Engineer: The target is a primosomal DnaI N-terminal domain-containing protein from Coprobacillaceae, and its site is a mostly helical patch of nonpolar side chains and lysines.

Target sequence: MMIKAGQILSFDKELENTRNQSLQELIKRQDIREFVEKNHLTKKALEDAWVDLLAYVDDHEPCLHCHGINECPKMNKGQQITLSYETYVHRDVKSCQYGLEKHENDQLLSRFHYNNMSTRLALISLKDMAAEAMNKKDASMMILTKQLIEYVNRPQTKGFLVCGGPNRTRIMAGMMNELARRGYEVGLCHVPTLMADVKASFNSNEDTSLVDLVKNIPYLLLDSVGEENVTNWSRDEVLAMILDYRILNELPTFMTSAYGFEDLETIYTNKYNDKREQLRAKNIVSKMKALCCEIIID

Starting minibinder: SLTREETKAEVKKQFAQRWPAVMEEVGAKNSEATIQMILSELDSFIYFLVDLIFDEGLDYTIEEQVEFVQVFARYLLRKYAQ

Backbone model:
């Protein structure tokens, strides 16, 4: 099938008409007019860039009524075309505000190497807890939040066992969240749940060791120590292994408990009036004291 | 409107005027060394309190901030100076 010369000329004219119509619509937009005026585009530069201008407008149309990155209909979610001019018009790609927020949130989430606790705890802000304590005139919580904020500003190897009070888990989660926001790698570990999960993985033929994962986390919260069903296995083969590894490698470790160190010795004594069990309980608490200073609240 | 540093100075000034009454209210009876330790902690707390209020954009008057310092002062006196 041969294309006649008149058909070629008709195709070129249709393309020129389409461009001119598109440019007439494009220059109605204030952002396009401002770009043209700021950069002093000639008529030829504008005609040469009409596809780039159209791509920019098509890219921005969904953003006029943006409902966040999760509902973004665009192929490249979280990105926007920007226009620049040097010798000719260029299309560049930049992150939109929601793309930047998603990247920051993904980086934050990636710093939680382990979290078997409620996802609501990840929302807790240490500074918000300090403000709440101030509003309630709760001096002991103000002291604790101040101590934890100061720790986050200058982290040390020695951590804290926070015991008593109804808010111990919330405030320590807040501290761990602030560490993560500052770029530290953290773990949130509810000890009773850990013991159940390790037992379940032992029964299921899974190859992954939860103990190896947890013990290696740079900054680790062991929540609710002494509140698990204490057995010789959980104390001597799971908890002791984690604590020994962290002592040896100088890994900052934090704990919450209903009980202070004295009461924990009683809790970890599995058999009443058994000297050997009393020595094992003293041994596990001695490991906790090597990692943590005790803070009693309320 | 006061700056952050001006607020710290004003809270310290107004609390200093209230300190003798707070000590008498609690009935503080202890060594001068213990009292100076408590005053040092209160100074640190004032800086922390004002910084928190500014960092979080909280809306507390100077009088309310001085009241918070008094609450903390009573707590420290009851814990260490009785």

Analyst: All structures and binding outcomes here are computed rather than measured. The binder has 82 residues, so every higher number we mention belongs to the target. Each variant is compared with its parent, the best design so far.

Engineer: If we try F48W in the binder's second helix, what should we anticipate?

Analyst: A predicted improvement, so it becomes the parent. Phe48 rests against Lys146 and Ile149, whereas Trp48 keeps only Lys146. Val71 gains Ala139, but Ser44 loses its hydrogen bond to Lys146 and Leu52 leaves Lys127. The larger ring may cover the lysine's hydrocarbon stem better, though the contacts alone don't explain the gain.

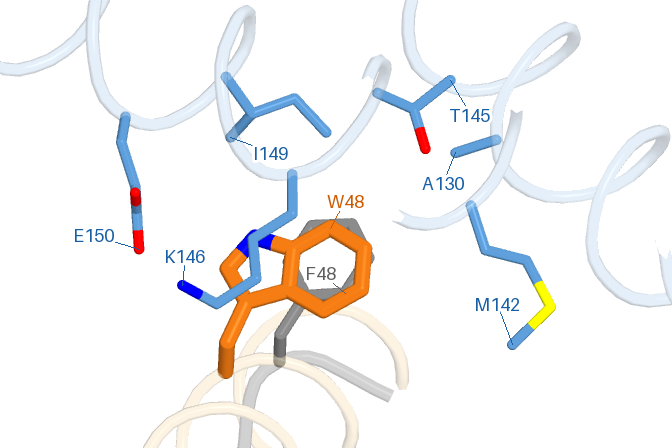
F48W near Lys146 and Ile149, with the old side chain gray, the new one orange and target residues blue. Only one of the repeated predictions is pictured each time, with dashes for its possible hydrogen bonds; some don't hold up in repeat predictions, and the text doesn't count them.

Engineer: Does E56L disrupt association with the target?

Analyst: Yes, predicted association weakens. Glu56 lies along Lys127 and forms a salt bridge with it. Leucine keeps the packing without the charge, and new Met134 contacts from Leu52 and Ile53 apparently cannot compensate.

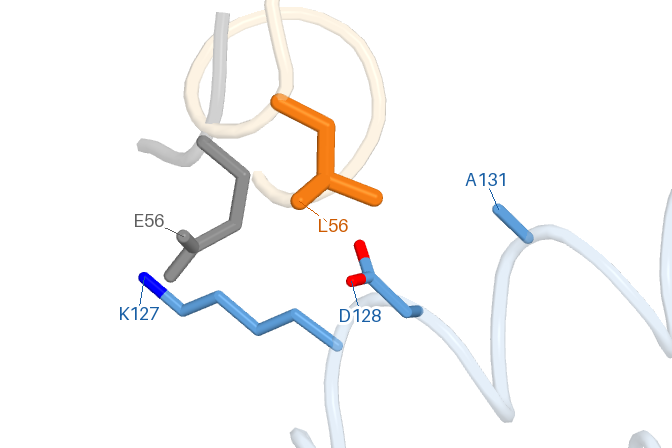
E56L beside target Lys127, Asp128 and Ala131.

Engineer: Does E56Q outperform the parent?

Analyst: No, it is predicted to underperform. Glutamine has nearly glutamate's shape and still touches Lys127, but forms no salt bridge. Both replacements suggest that the negative charge matters, and Glu56 stays.

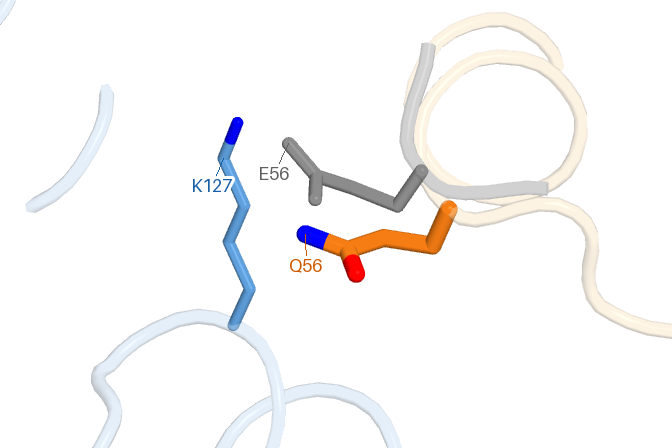
E56Q beside target Lys127.

Engineer: What would you expect from W48E?

Analyst: A large decline in predicted binding, with no reliable placement of the binder. Glutamate could in principle pair with Lys146, but it probably cannot replace the broad surface that tryptophan lays against that residue.

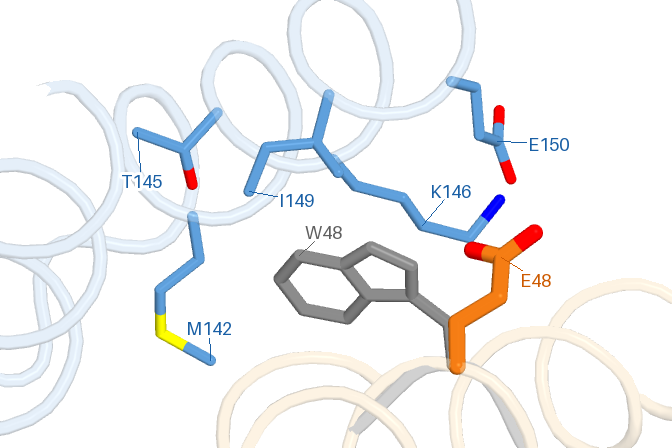
W48E laid onto the parent's pose, near target Lys146 and Glu150.

Engineer: Does S44W/V71Y disrupt association?

Analyst: Yes, severely, according to the prediction. In the parent, Ser44 grazes Lys146, while Val71 in the third helix meets Lys137 and Ala139. The variant has no dependable bound arrangement. Crowding by the larger rings is plausible, but neither substitution can be singled out.

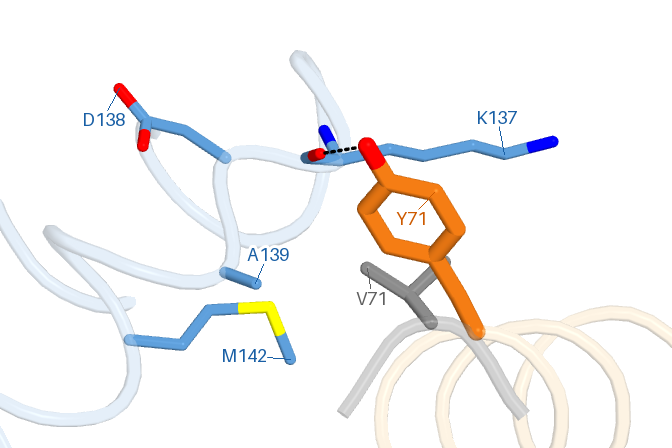
V71Y near target Lys137, Ala139 and Met142.

Engineer: Does W48Q/Y75I bind better than the parent?

Analyst: No, it is expected to bind far worse. It removes the ring against Lys146 and the ring against Ala139 and Ile143, and the binder's position becomes uncertain. That fits a need for aromatic surface at position 48, although Tyr75's share is unresolved.

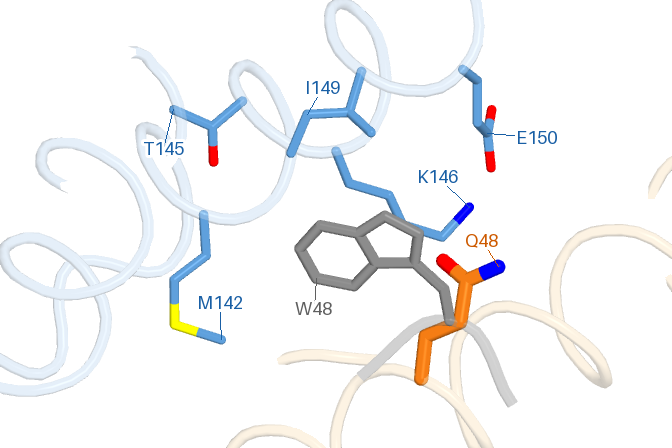
W48Q near target Met142, Lys146 and Ile149.

Engineer: What do you anticipate for Q82D, at the binder's C-terminus?

Analyst: Essentially no predicted change. Neither glutamine nor aspartate makes lasting contact with the target, so the added charge probably sits too far away to matter. The parent still carries only F48W.

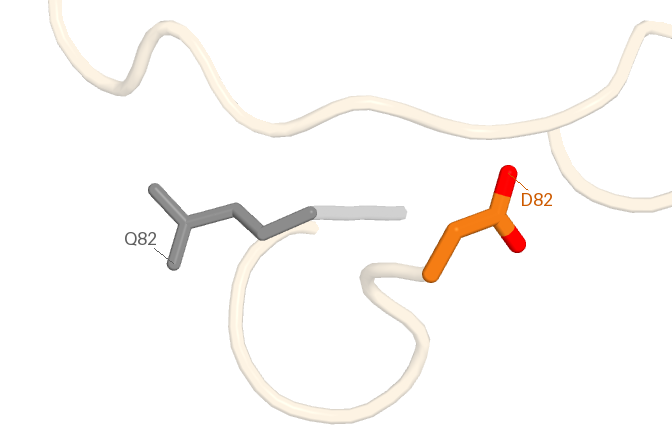
Q82D with the parent laid onto the new pose and no target residue close enough to draw.

Engineer: Does E41Y, in the second helix, interfere with association?

Analyst: Yes, modelled binding declines. Glu41 only brushes Lys146, and tyrosine finds no steady partner. Opposite charges attract even without close packing, which may be why glutamate serves better.

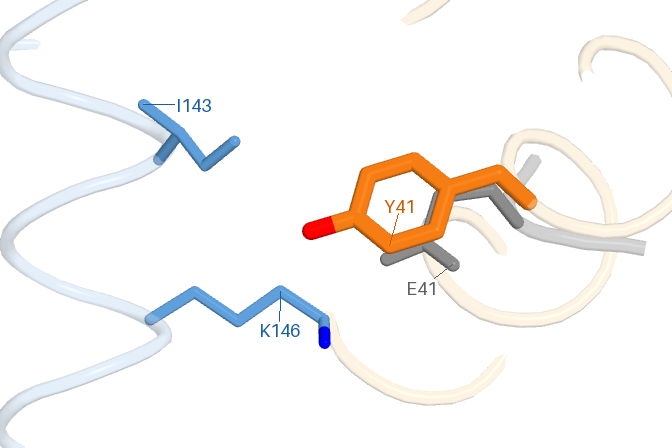
E41Y near target Ile143 and Lys146.

Engineer: Does Y60F, in the loop between the second and third helices, outperform the parent?

Analyst: No, it falls behind in the predictions. Tyr60 hydrogen-bonds to Asn135. Phenylalanine, lacking the hydroxyl, simply rests against Met134 and Asn135, while Trp48 also reaches Met134. In this parent, the added packing seems not to repay the lost bond.

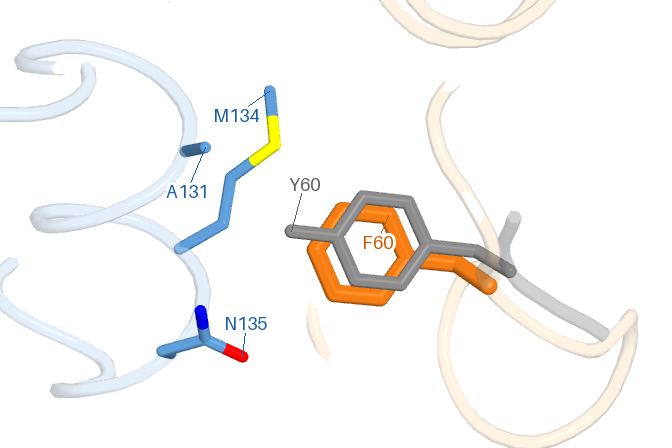
Y60F beside target Ala131, Met134 and Asn135.

Engineer: If we try L52F/F68N, what happens to binding?

Analyst: It is predicted to improve, and both substitutions carry forward. Leu52, in the second helix, only skims Ala130, Met134 and Ile149, whereas Phe52 packs against all three and Lys127. In the third helix, Phe68 touches Met134, and Asn68 adds Lys137 and Met142. Tyr60 gains a hydrogen bond to the Ala131 backbone, while Glu67 loses its packing and salt bridge with Lys137. Phe52 plausibly fills the nonpolar patch better, but the credit belongs to the pair.

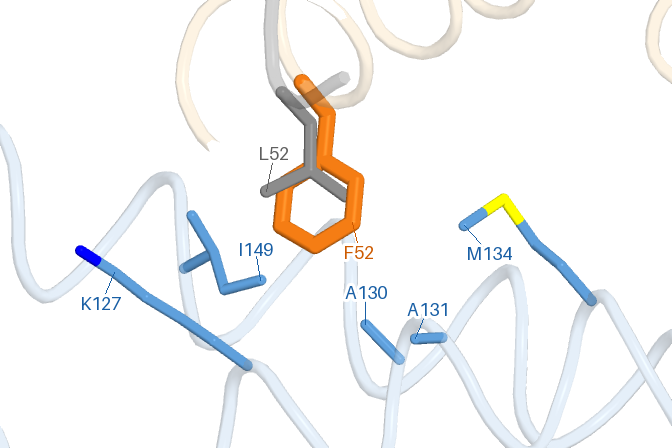
L52F among target Lys127, Ala130, Met134 and Ile149.

Engineer: Does F52L/E56R disrupt this new parent's association?

Analyst: Yes, the computed loss is large. Returning to leucine gives up Ile149. Arg56 trades the Lys127 salt bridge for one with Asp128, while putting positive charge against Lys127. Tyr60 loses its Ala131 bond, although Ser44 bonds to Lys146 and Trp48 reaches Ala130. Poorer filling and charge repulsion may both contribute.

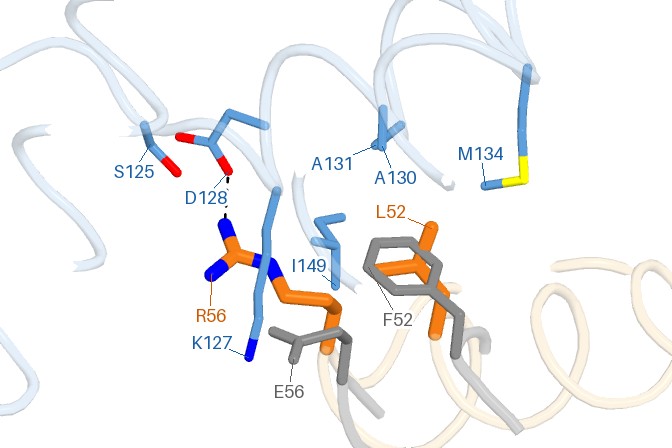
F52L/E56R near target Lys127, Asp128, Met134 and Ile149.

Engineer: Does F72V, in the third helix, outperform the parent?

Analyst: Yes, it is predicted to, and it becomes the parent. Phe72 touches just Ile143, while the smaller valine meets Ala139, Met142 and Ile143. Leu76 also reaches Ile143 and Ser44 bonds to Lys146, though Tyr60's bond to Ala131 and Asn68's contact with Lys137 disappear. Less bulk may let this helix settle closer to the target.

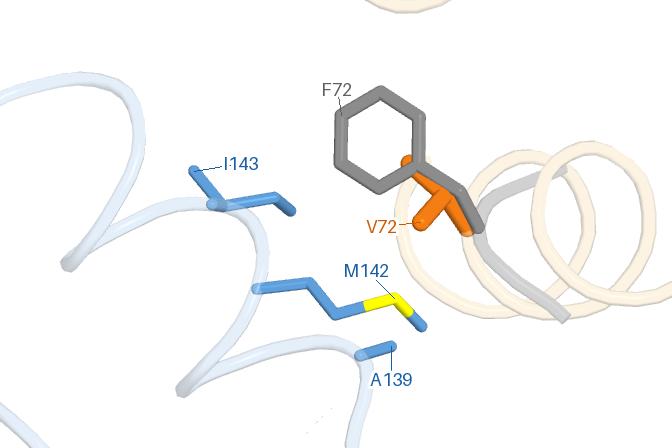
F72V beside target Ala139, Met142 and Ile143.

Engineer: What outcome would you anticipate from N68I?

Analyst: Essentially unchanged predicted binding, so Asn68 stays. Both side chains contact Met134 and Met142. Phe52 gains Ala131, while Phe45 loses Lys146, Val71 loses Ala139 and Tyr60 loses its Asn135 bond. Position 68 apparently has no strict need for an amide.

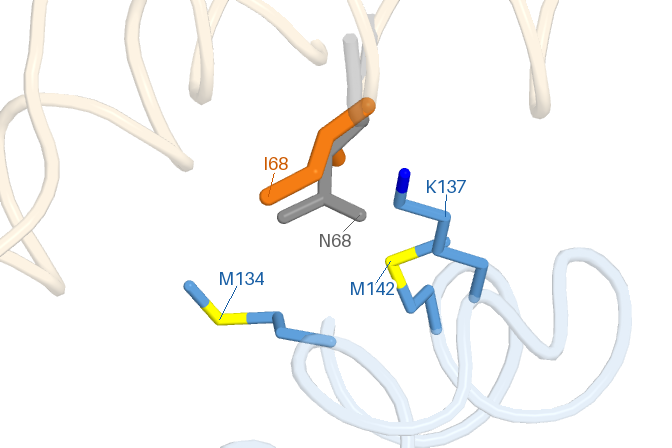
N68I near target Met134, Lys137 and Met142.

Engineer: Does Y60F disrupt association in the current parent?

Analyst: No, modelled association is about the same, and Tyr60 remains. The Asn135 hydrogen bond again gives way to packing, and Trp48 again gains Met134. This time Asn68 bonds to the Met134 backbone, while Phe45 loses Lys146. That new bond, impossible for the earlier Phe68 side chain, may offset the loss.

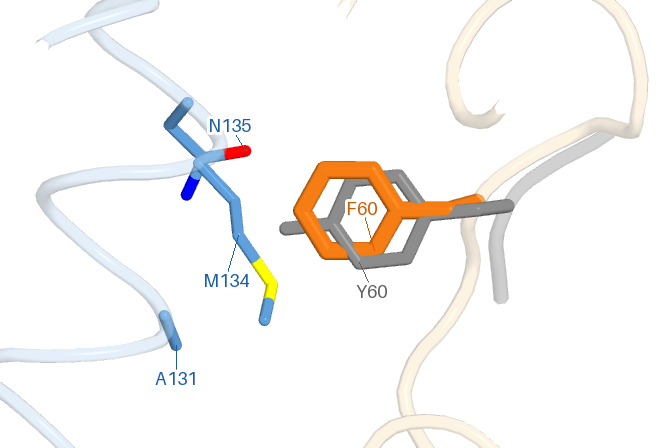
Y60F near target Ala131, Met134 and Asn135.

Engineer: Does Y60F/V72M outperform the parent?

Analyst: No, they are predicted to perform alike, so the parent stands. Methionine keeps valine's three partners, and Phe60 touches Asn135 without bonding to it. Trp48 gains Met134, Leu58 gains Ala131 and Glu67 gains Lys137, while Ser44's bond and Phe45's packing with Lys146 go, as does Leu76's contact with Ile143. These shifts seem to cancel.

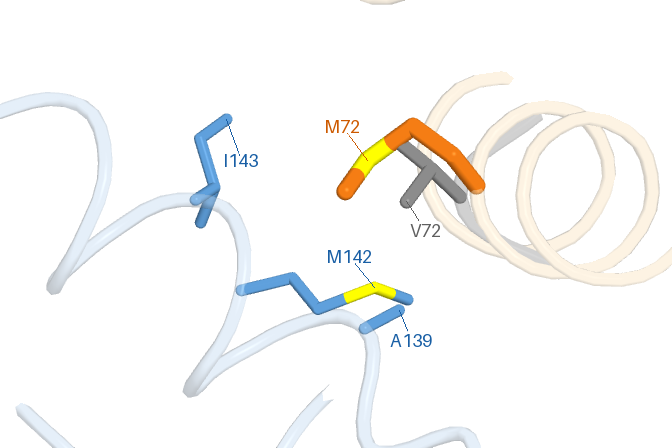
V72M beside target Ala139, Met142 and Ile143.

Engineer: What would you expect from L49I, in the second helix?

Analyst: Essentially no change in computed binding, and Leu49 stays. Both isomers lie against Met134, which seems indifferent to where the side chain branches.

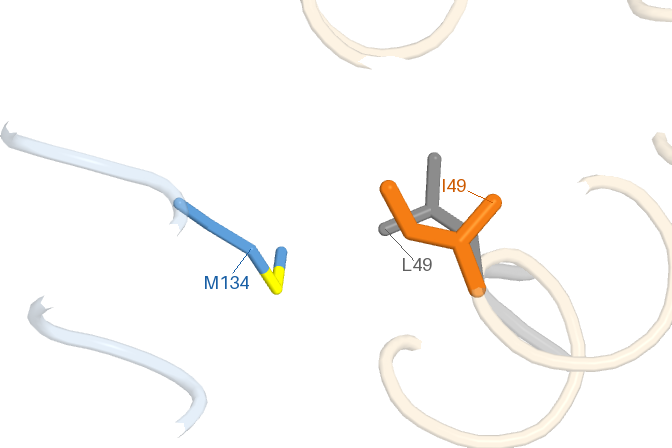
L49I beside target Met134.

Engineer: Which design comes out best overall?

Analyst: The one carrying F48W/L52F/F68N/F72V. It is predicted to bind far better than the start, with a confidently modelled interface.

Its sequence: SLTREETKAEVKKQFAQRWPAVMEEVGAKNSEATIQMILSELDSFIYWLVDFIFDEGLDYTIEEQVENVQVVARYLLRKYAQ

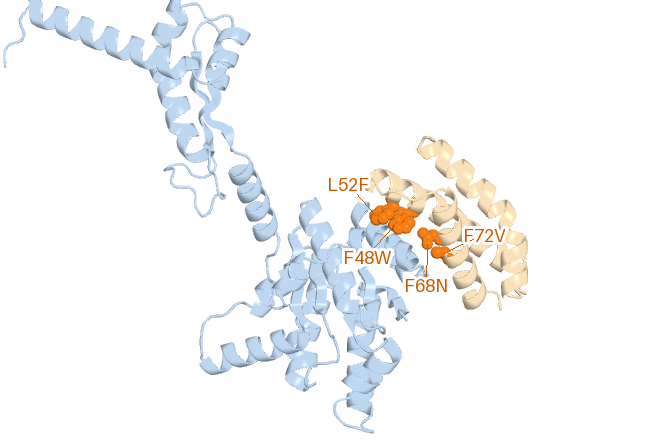
The final complex, with the target pale blue, the binder pale orange and side chains that differ from the start as orange spheres.

Engineer: So what does this target want from a binder?

Analyst: The predictions favor large aromatics on the second helix: Trp48 against Lys146, and Phe52, introduced alongside Asn68, over Ala130, Met134 and Ile149. On the third helix they favor an aliphatic residue such as valine at 72, facing Ala139, Met142 and Ile143, with Val71 and Tyr75 packing nearby. Asparagine or isoleucine serves at 68, and leucine or isoleucine at 49.

Around that core, they favor Glu56 and Glu41, which pair with Lys127 and Lys146 in the final model, while the value of Tyr60's hydroxyl depends on its surroundings. They argue against removing those negative charges, replacing Trp48 with a smaller polar residue, or putting bulky rings at 44 and 71 together.